# Designing a minibinder against a hydrogenase maturation protease

The target, a hydrogenase maturation protease from Archaeoglobales (possibly a single domain): MKLVVCIGSDIGSDSFGFKVAERIRGKVNARLEEVTNYIDILTLLYDERYDMLIVVDAVRGEEDYRLVEFEVKTSGVVKAFLSHSISFFDAIKLAKALGILPGRVIVVGMGMSSLEVNEEKMDEVVELAAERVIELCSE

The starting binder, 68 residues long: SMTLKEKFNEIVKKFDKKIKKLRKKGKATLEEAKKVAYDLVMEYLGEDPDLNQAKPIIFLFLVDRFQQ

A model of the two together, with the target as the first chain:
Amino acid sequence: MKLVVCIGSDIGSDSFGFKVAERIRGKVNARLEEVTNYIDILTLLYDERYDMLIVVDAVRGEEDYRLVEFEVKTSGVVKAFLSHSISFFDAIKLAKALGILPGRVIVVGMGMSSLEVNEEKMDEVVELAAERVIELCSE
Amino acid sequence: SMTLKEKFNEIVKKFDKKIKKLRKKGKATLEEAKKVAYDLVMEYLGEDPDLNQAKPIIFLFLVDRFQQ
């Protein structure tokens, strides 16, 4: 089974993950969860085993409004990070050490450097991210 | 000796048991849950400096688990 975790809040660019969750709800062959922090990912992985984790969040270190996708086990190339990124990688390392990390961990994100956001531009990236997440869940 | 995975599973098991007991007594406050979490983390992980990065994450996991 696949797990999609959309991370964020209701505020500005931090709403990206929740907006993607709205677009994909009922359309993915996966468990879909909205969370506000990376610790909730550990809780979800502890309670049930998944073969794929997809994390949807805003990403620092990339061009604003750029759709990005990377697999975490190959993520050492770029230190452009999720908006919660240092703590996220520590949580992923711990999940791996505990034997509860899925074999594939993929980030689908939007590059963003500020909380202030152009809603129309963000909504365009939300559509692209939603399509990509639906595709990943169908593999 | 216990692996990190085995230590983690014991920590969670004991945490759940202690919290259940506190809830039955009507004493399961956030502050009491934090004390239980801290004591368990230090009991199982406090002796191994290689686990220093895991301690705060596991503590926060237990606090989050209490609030679920």

The site is mostly helical, with hydrophobic I39, L42, Y46, L94 and L98 among polar T43 and acidic D40, D47 and D90. The binder's first helix lies against target Y46 and L98, while its third spans the rest. Every structure and binding effect described here is computed, not measured.

Each candidate is compared with the parent sequence, the best design so far.

## L60E

What does L60E do in the third helix? The candidate scores about level with the parent sequence. Glutamate packs against target I39 as leucine did, perhaps through its methylene groups. The substitution is not kept.

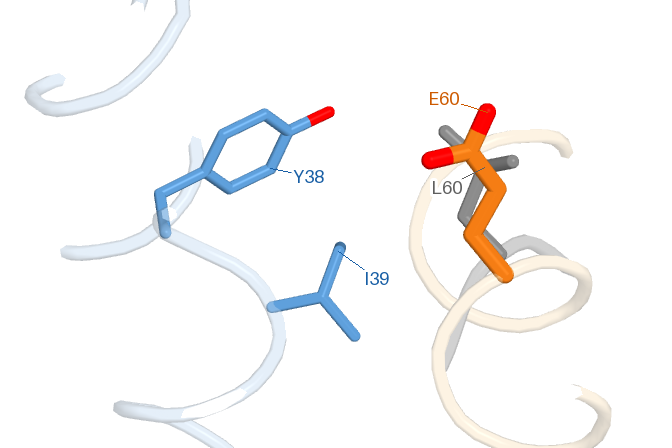
L60E beside target Y38 and I39, with the old side chain gray, the new one orange and target residues blue. The close-ups each come from a single predicted structure, whose polar contacts are dashed; the text counts only contacts that most of the models share.

## K5W

How does K5W fare in the first helix? The modelled interaction gets stronger. Lysine touched target L98, whereas tryptophan rests against Y46 and I100, a hydrophobic surface that plausibly suits its broad ring.

Elsewhere, binder L4 reaches target A97 and binder N9 hydrogen-bonds to Y46. Binder F61 trades Y46 for I39, L60 leaves I39, and D64 loses its hydrogen bond to T43. This candidate becomes the parent sequence.

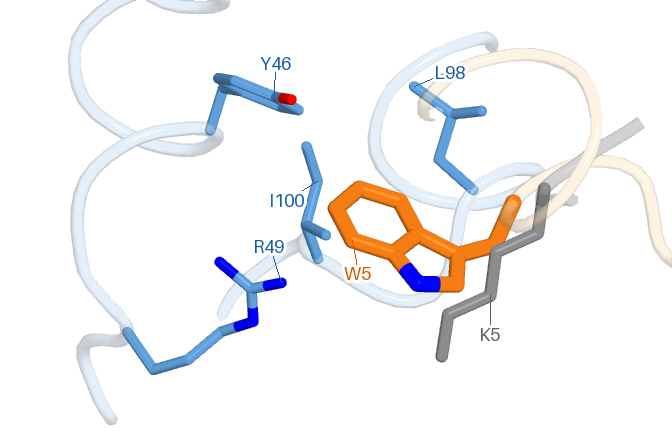
K5W with target Y46, R49, L98 and I100.

## L4P, V12E and L60E

What follows from combining L4P, V12E and L60E? The candidate is expected to be a far weaker binder, and it cannot be placed reliably on the target. In the parent sequence, L4 covers target A97 and L98, V12 meets Y46, and L60 meets I86. Proline may disturb the helix, and the glutamates put charge on hydrophobic surfaces, but the blame cannot be apportioned. None is kept.

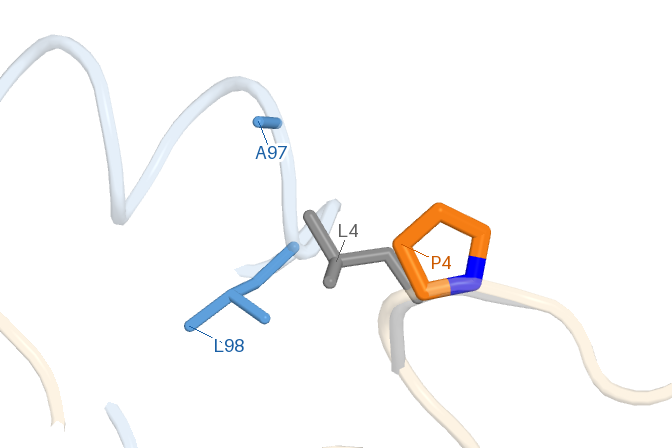
L4P laid onto the parent's pose, with target A97 and L98.

## N9Y, I57Y and I58V

How do N9Y, I57Y and I58V compare? They score far below the parent sequence, leaving the binding mode uncertain. N9 hydrogen-bonded to target Y46, I57 sat against I86, D90 and L94, and I58 grazed L94. Either bulky tyrosine could crowd the interface, though neither is tested alone. The set is dropped.

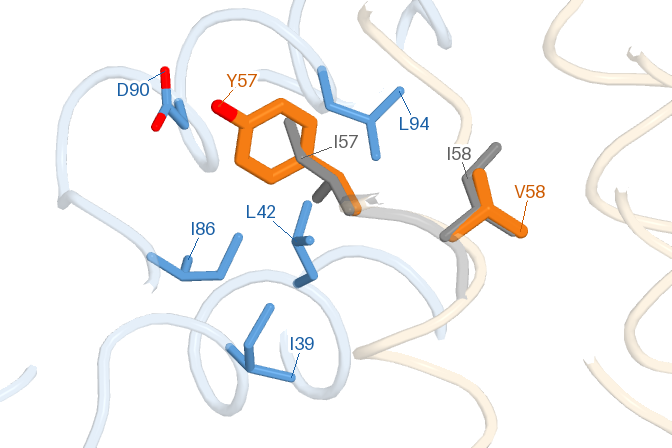
I57Y and I58V laid onto the parent's pose, with target I39, L42, I86, D90 and L94.

## L4V, F8A and F61I

What happens with L4V, F8A and F61I? Together they are predicted to diminish binding sharply, and no dependable complex emerges. All shrink hydrophobic side chains: L4 against target A97 and L98, F8 against Y46 and L98, and F61 against I39, L42 and T43. Lost packing is a likely cause, and the parent sequence stands.

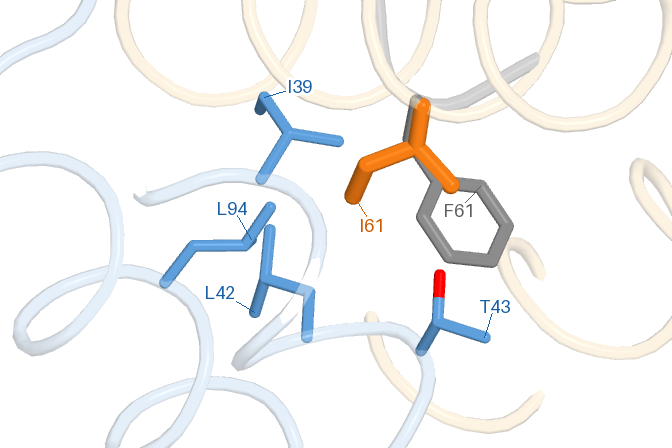
F61I laid onto the parent's pose, with target I39, L42, T43 and L94.

## N9V

What does N9V do by itself? It is strongly disfavored by the calculation, which finds no convincing placement. Valine cannot replace asparagine's hydrogen bond to target Y46, and its branched side chain suits helices poorly. The earlier N9Y candidate also lacked this amide, suggesting that it matters. N9 stays.

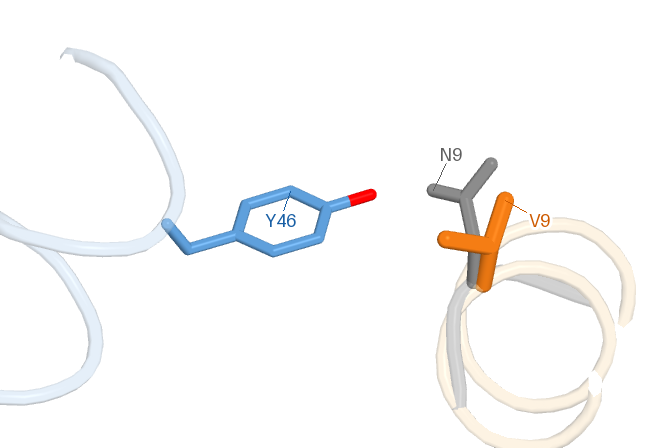
N9V with target Y46.

## F61M

How does F61M fare alone? The modelled interaction gets much weaker, with no trustworthy pose. Phenylalanine lay against target I39, L42 and T43. Flexible methionine may hold that patch less well in these particular surroundings. The substitution is not kept here.

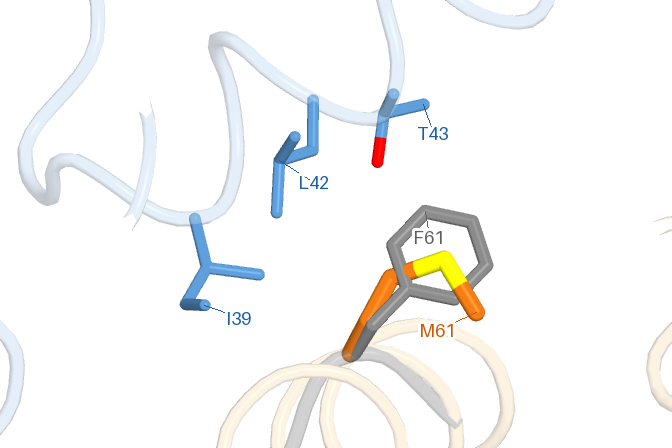
F61M laid onto the parent's pose, with target I39, L42 and T43.

## I57E, F61M and D64S

What if I57E and D64S accompany F61M? This candidate scores far below the parent sequence, and its position on the target is unresolved. Serine removes a negative charge near target D40, but glutamate adds one where I57 touched I86, L94 and acidic D90. That may cancel any relief, although F61M alone fared badly too. All are discarded.

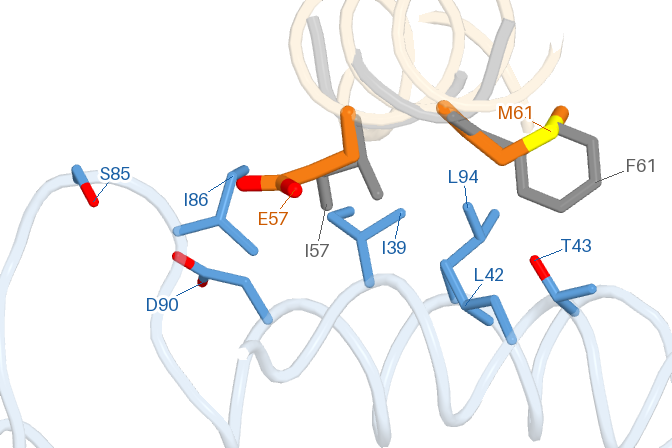
I57E and F61M laid onto the parent's pose, with target I39, L42, T43, S85, I86, D90 and L94.

## Q68S

Does Q68S, at the binder's tail, matter? Predicted binding is essentially unchanged. Glutamine only brushed target D40 and T43, and serine makes no lasting contact. Binder Q53 picks up target F81 and F61 regains Y46, without net benefit. Q68 remains.

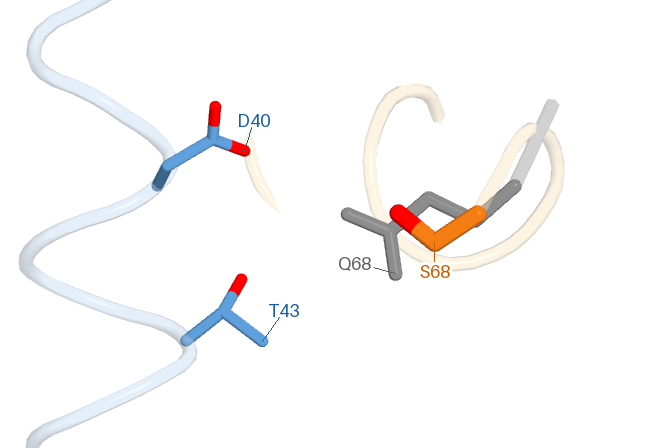
Q68S with target D40 and T43.

## L60E, F61M and D64S

What comes of L60E, F61M and D64S together? They are predicted to boost binding greatly. D64 touched target I39 but sat near the like-charged D40, to which serine now hydrogen-bonds. M61 retains phenylalanine's contacts with I39, L42 and T43, while position 60 leaves I86 and skims I39. Binder I57 also reaches I39, and R65 forms a salt bridge with target D47.

Exchanging repulsion for a hydrogen bond is an attractive explanation. Yet F61M and D64S scored poorly alongside I57E, and L60E was neutral in the starting binder, so the credit belongs to the combination. It becomes the parent sequence.

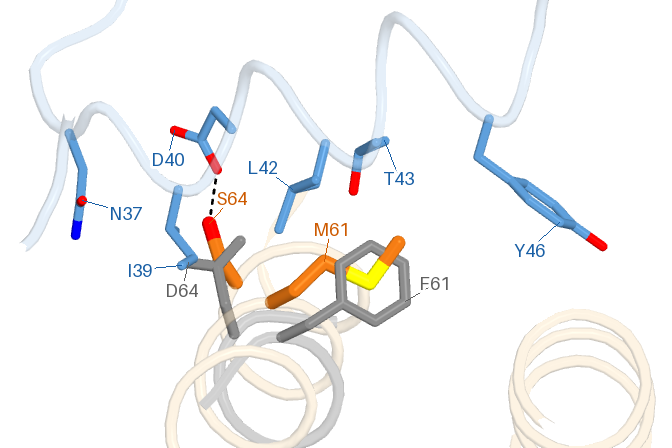
F61M and D64S with target N37, I39, D40, L42, T43 and Y46.

## S64M

What is the effect of S64M? A much weaker binder is expected, with no well-defined pose. Methionine gives up the hydrogen bond to target D40 and puts a longer, nonpolar chain beside that carboxylate, which probably explains the drop. Serine stays.

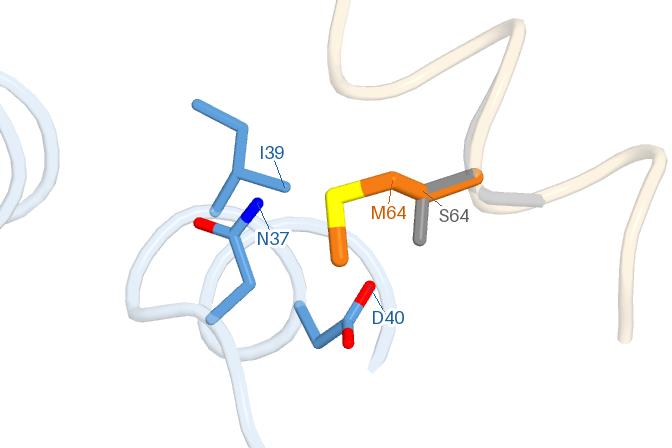
S64M laid onto the parent's pose, with target N37, I39 and D40.

## A54F

How does A54F perform in the third helix? It is favored by the calculation. Alanine scarcely reached target L94, whereas phenylalanine spreads over K93, L94 and A97. The added hydrophobic coverage seems to outweigh binder I57 losing I39, and the substitution is carried forward.

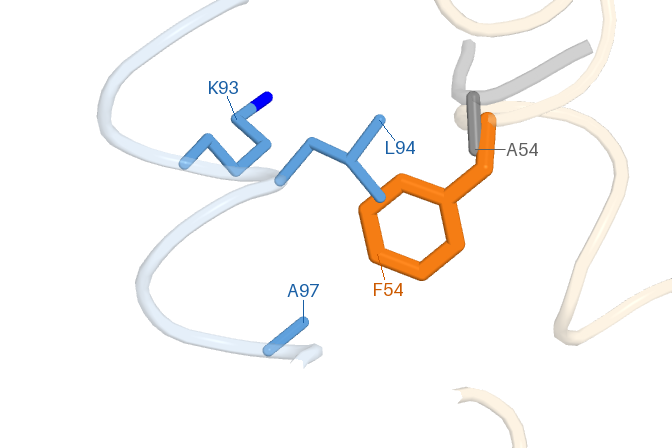
A54F with target K93, L94 and A97.

## E10V

What does E10V change in the first helix? The modelled interaction is about as strong as before. Neither side chain touches the target consistently, so the lost charge probably matters little to the interface. The parent sequence is unchanged.

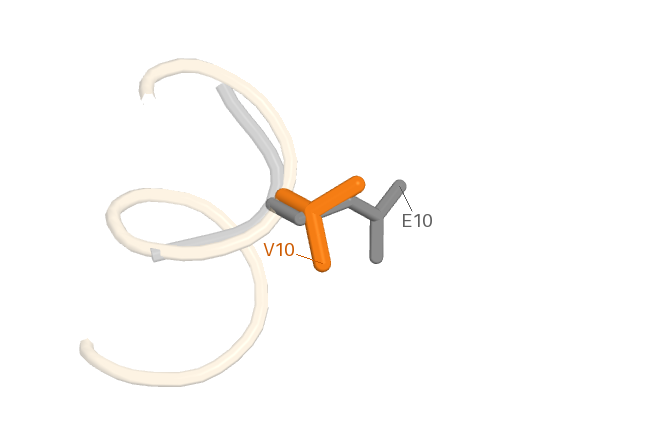
E10V, with no target residue close enough to draw.

## L4I

What happens when L4I swaps leucine for its isomer? The candidate scores below the parent sequence. Isoleucine keeps target L98 but loses A97, perhaps because branching nearer the backbone alters its reach. Leucine is retained.

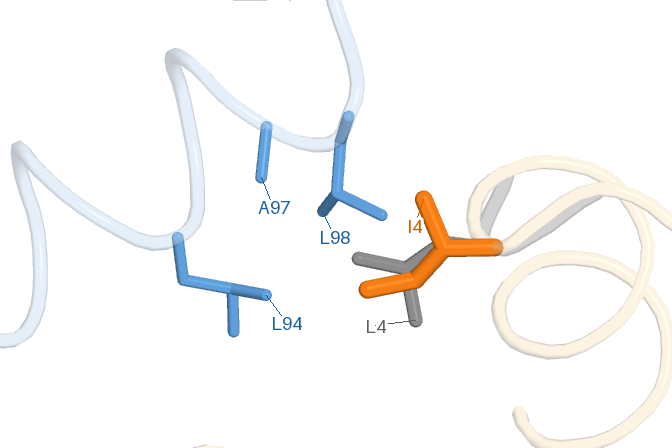
L4I with target L94, A97 and L98.

## F8Y, E60H and S64A

How do F8Y, E60H and S64A fare together? The modelled interaction gets far weaker. Y8 still meets target Y46 and L98, and H60 grazes I39 as glutamate did. A64, however, only brushes I39 and D40, without serine's hydrogen bond, and binder M61 loses T43. The missing bond fits the S64M result, though the other substitutions may contribute. None is adopted.

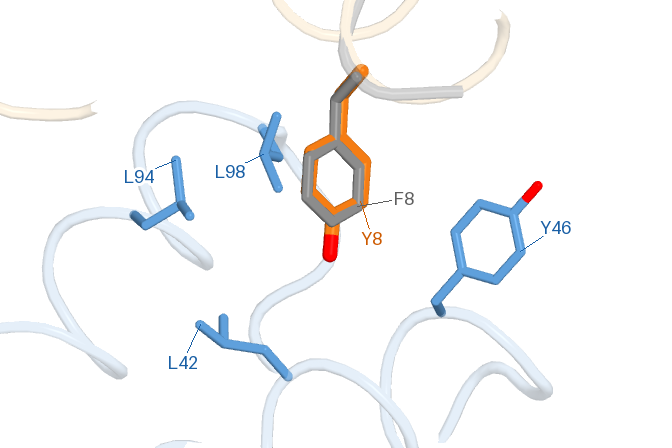
F8Y with target L42, Y46, L94 and L98.

## I19A, V36A and F54Y

What results from I19A, V36A and F54Y? The candidate is expected to be a stronger binder. Positions 19 and 36, in the first and second helices, make no persistent target contact before or after. Y54 keeps target L94 and A97 but loses K93. These contacts do not explain the gain, and no substitution is isolated. All are carried forward.

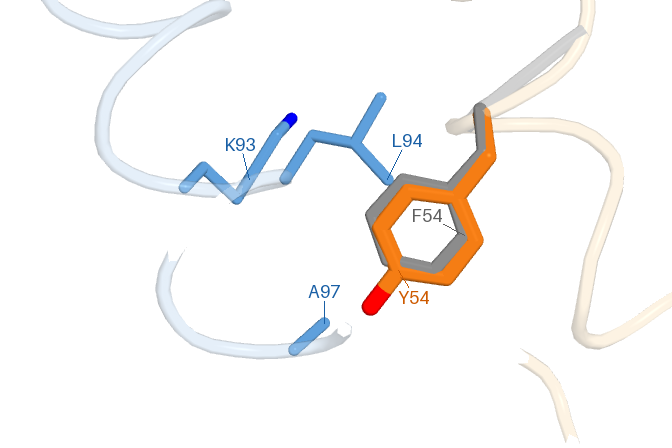
F54Y with target K93, L94 and A97.

## The final design

That last candidate is the best overall: SMTLWEKFNEIVKKFDKKAKKLRKKGKATLEEAKKAAYDLVMEYLGEDPDLNQYKPIIFEMLVSRFQQ

It carries K5W, I19A, V36A, A54Y, L60E, F61M and D64S. It scores far above the starting binder, and its interface is predicted with confidence.

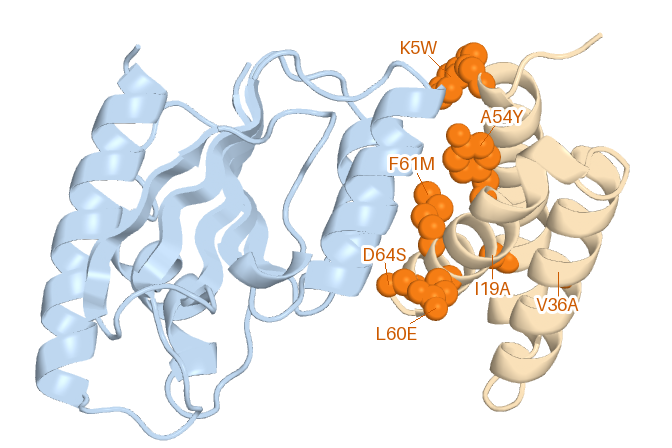
The final complex, with the target pale blue, the binder pale orange and side chains that differ from the start as orange spheres.

## What this target wants

The predictions favor hydrophobic coverage of target Y46, A97, L98 and I100 by the binder's first helix: leucine at 4, tryptophan at 5, phenylalanine at 8 and valine at 12. Asparagine at 9 adds a hydrogen bond to Y46.

On the third helix, they favor an aromatic ring at 54 over target L94 and A97, with I57 and I58 also against L94. Methionine at 61 covers L42 and T43, but is favored only in company with E60 and S64. The target's acidic residues are met by polar partners: serine at 64 hydrogen-bonds to D40, and arginine at 65 pairs with D47. Binder Q68 also bonds to D40 in the final model, although replacing it earlier made little difference.

The calculations argue against isoleucine at 4, valine at 9 and nonpolar residues at 64. Less certainly, because the evidence comes from combinations, they discourage proline at 4, shrinking F8, and acidic side chains facing target D40 or D90.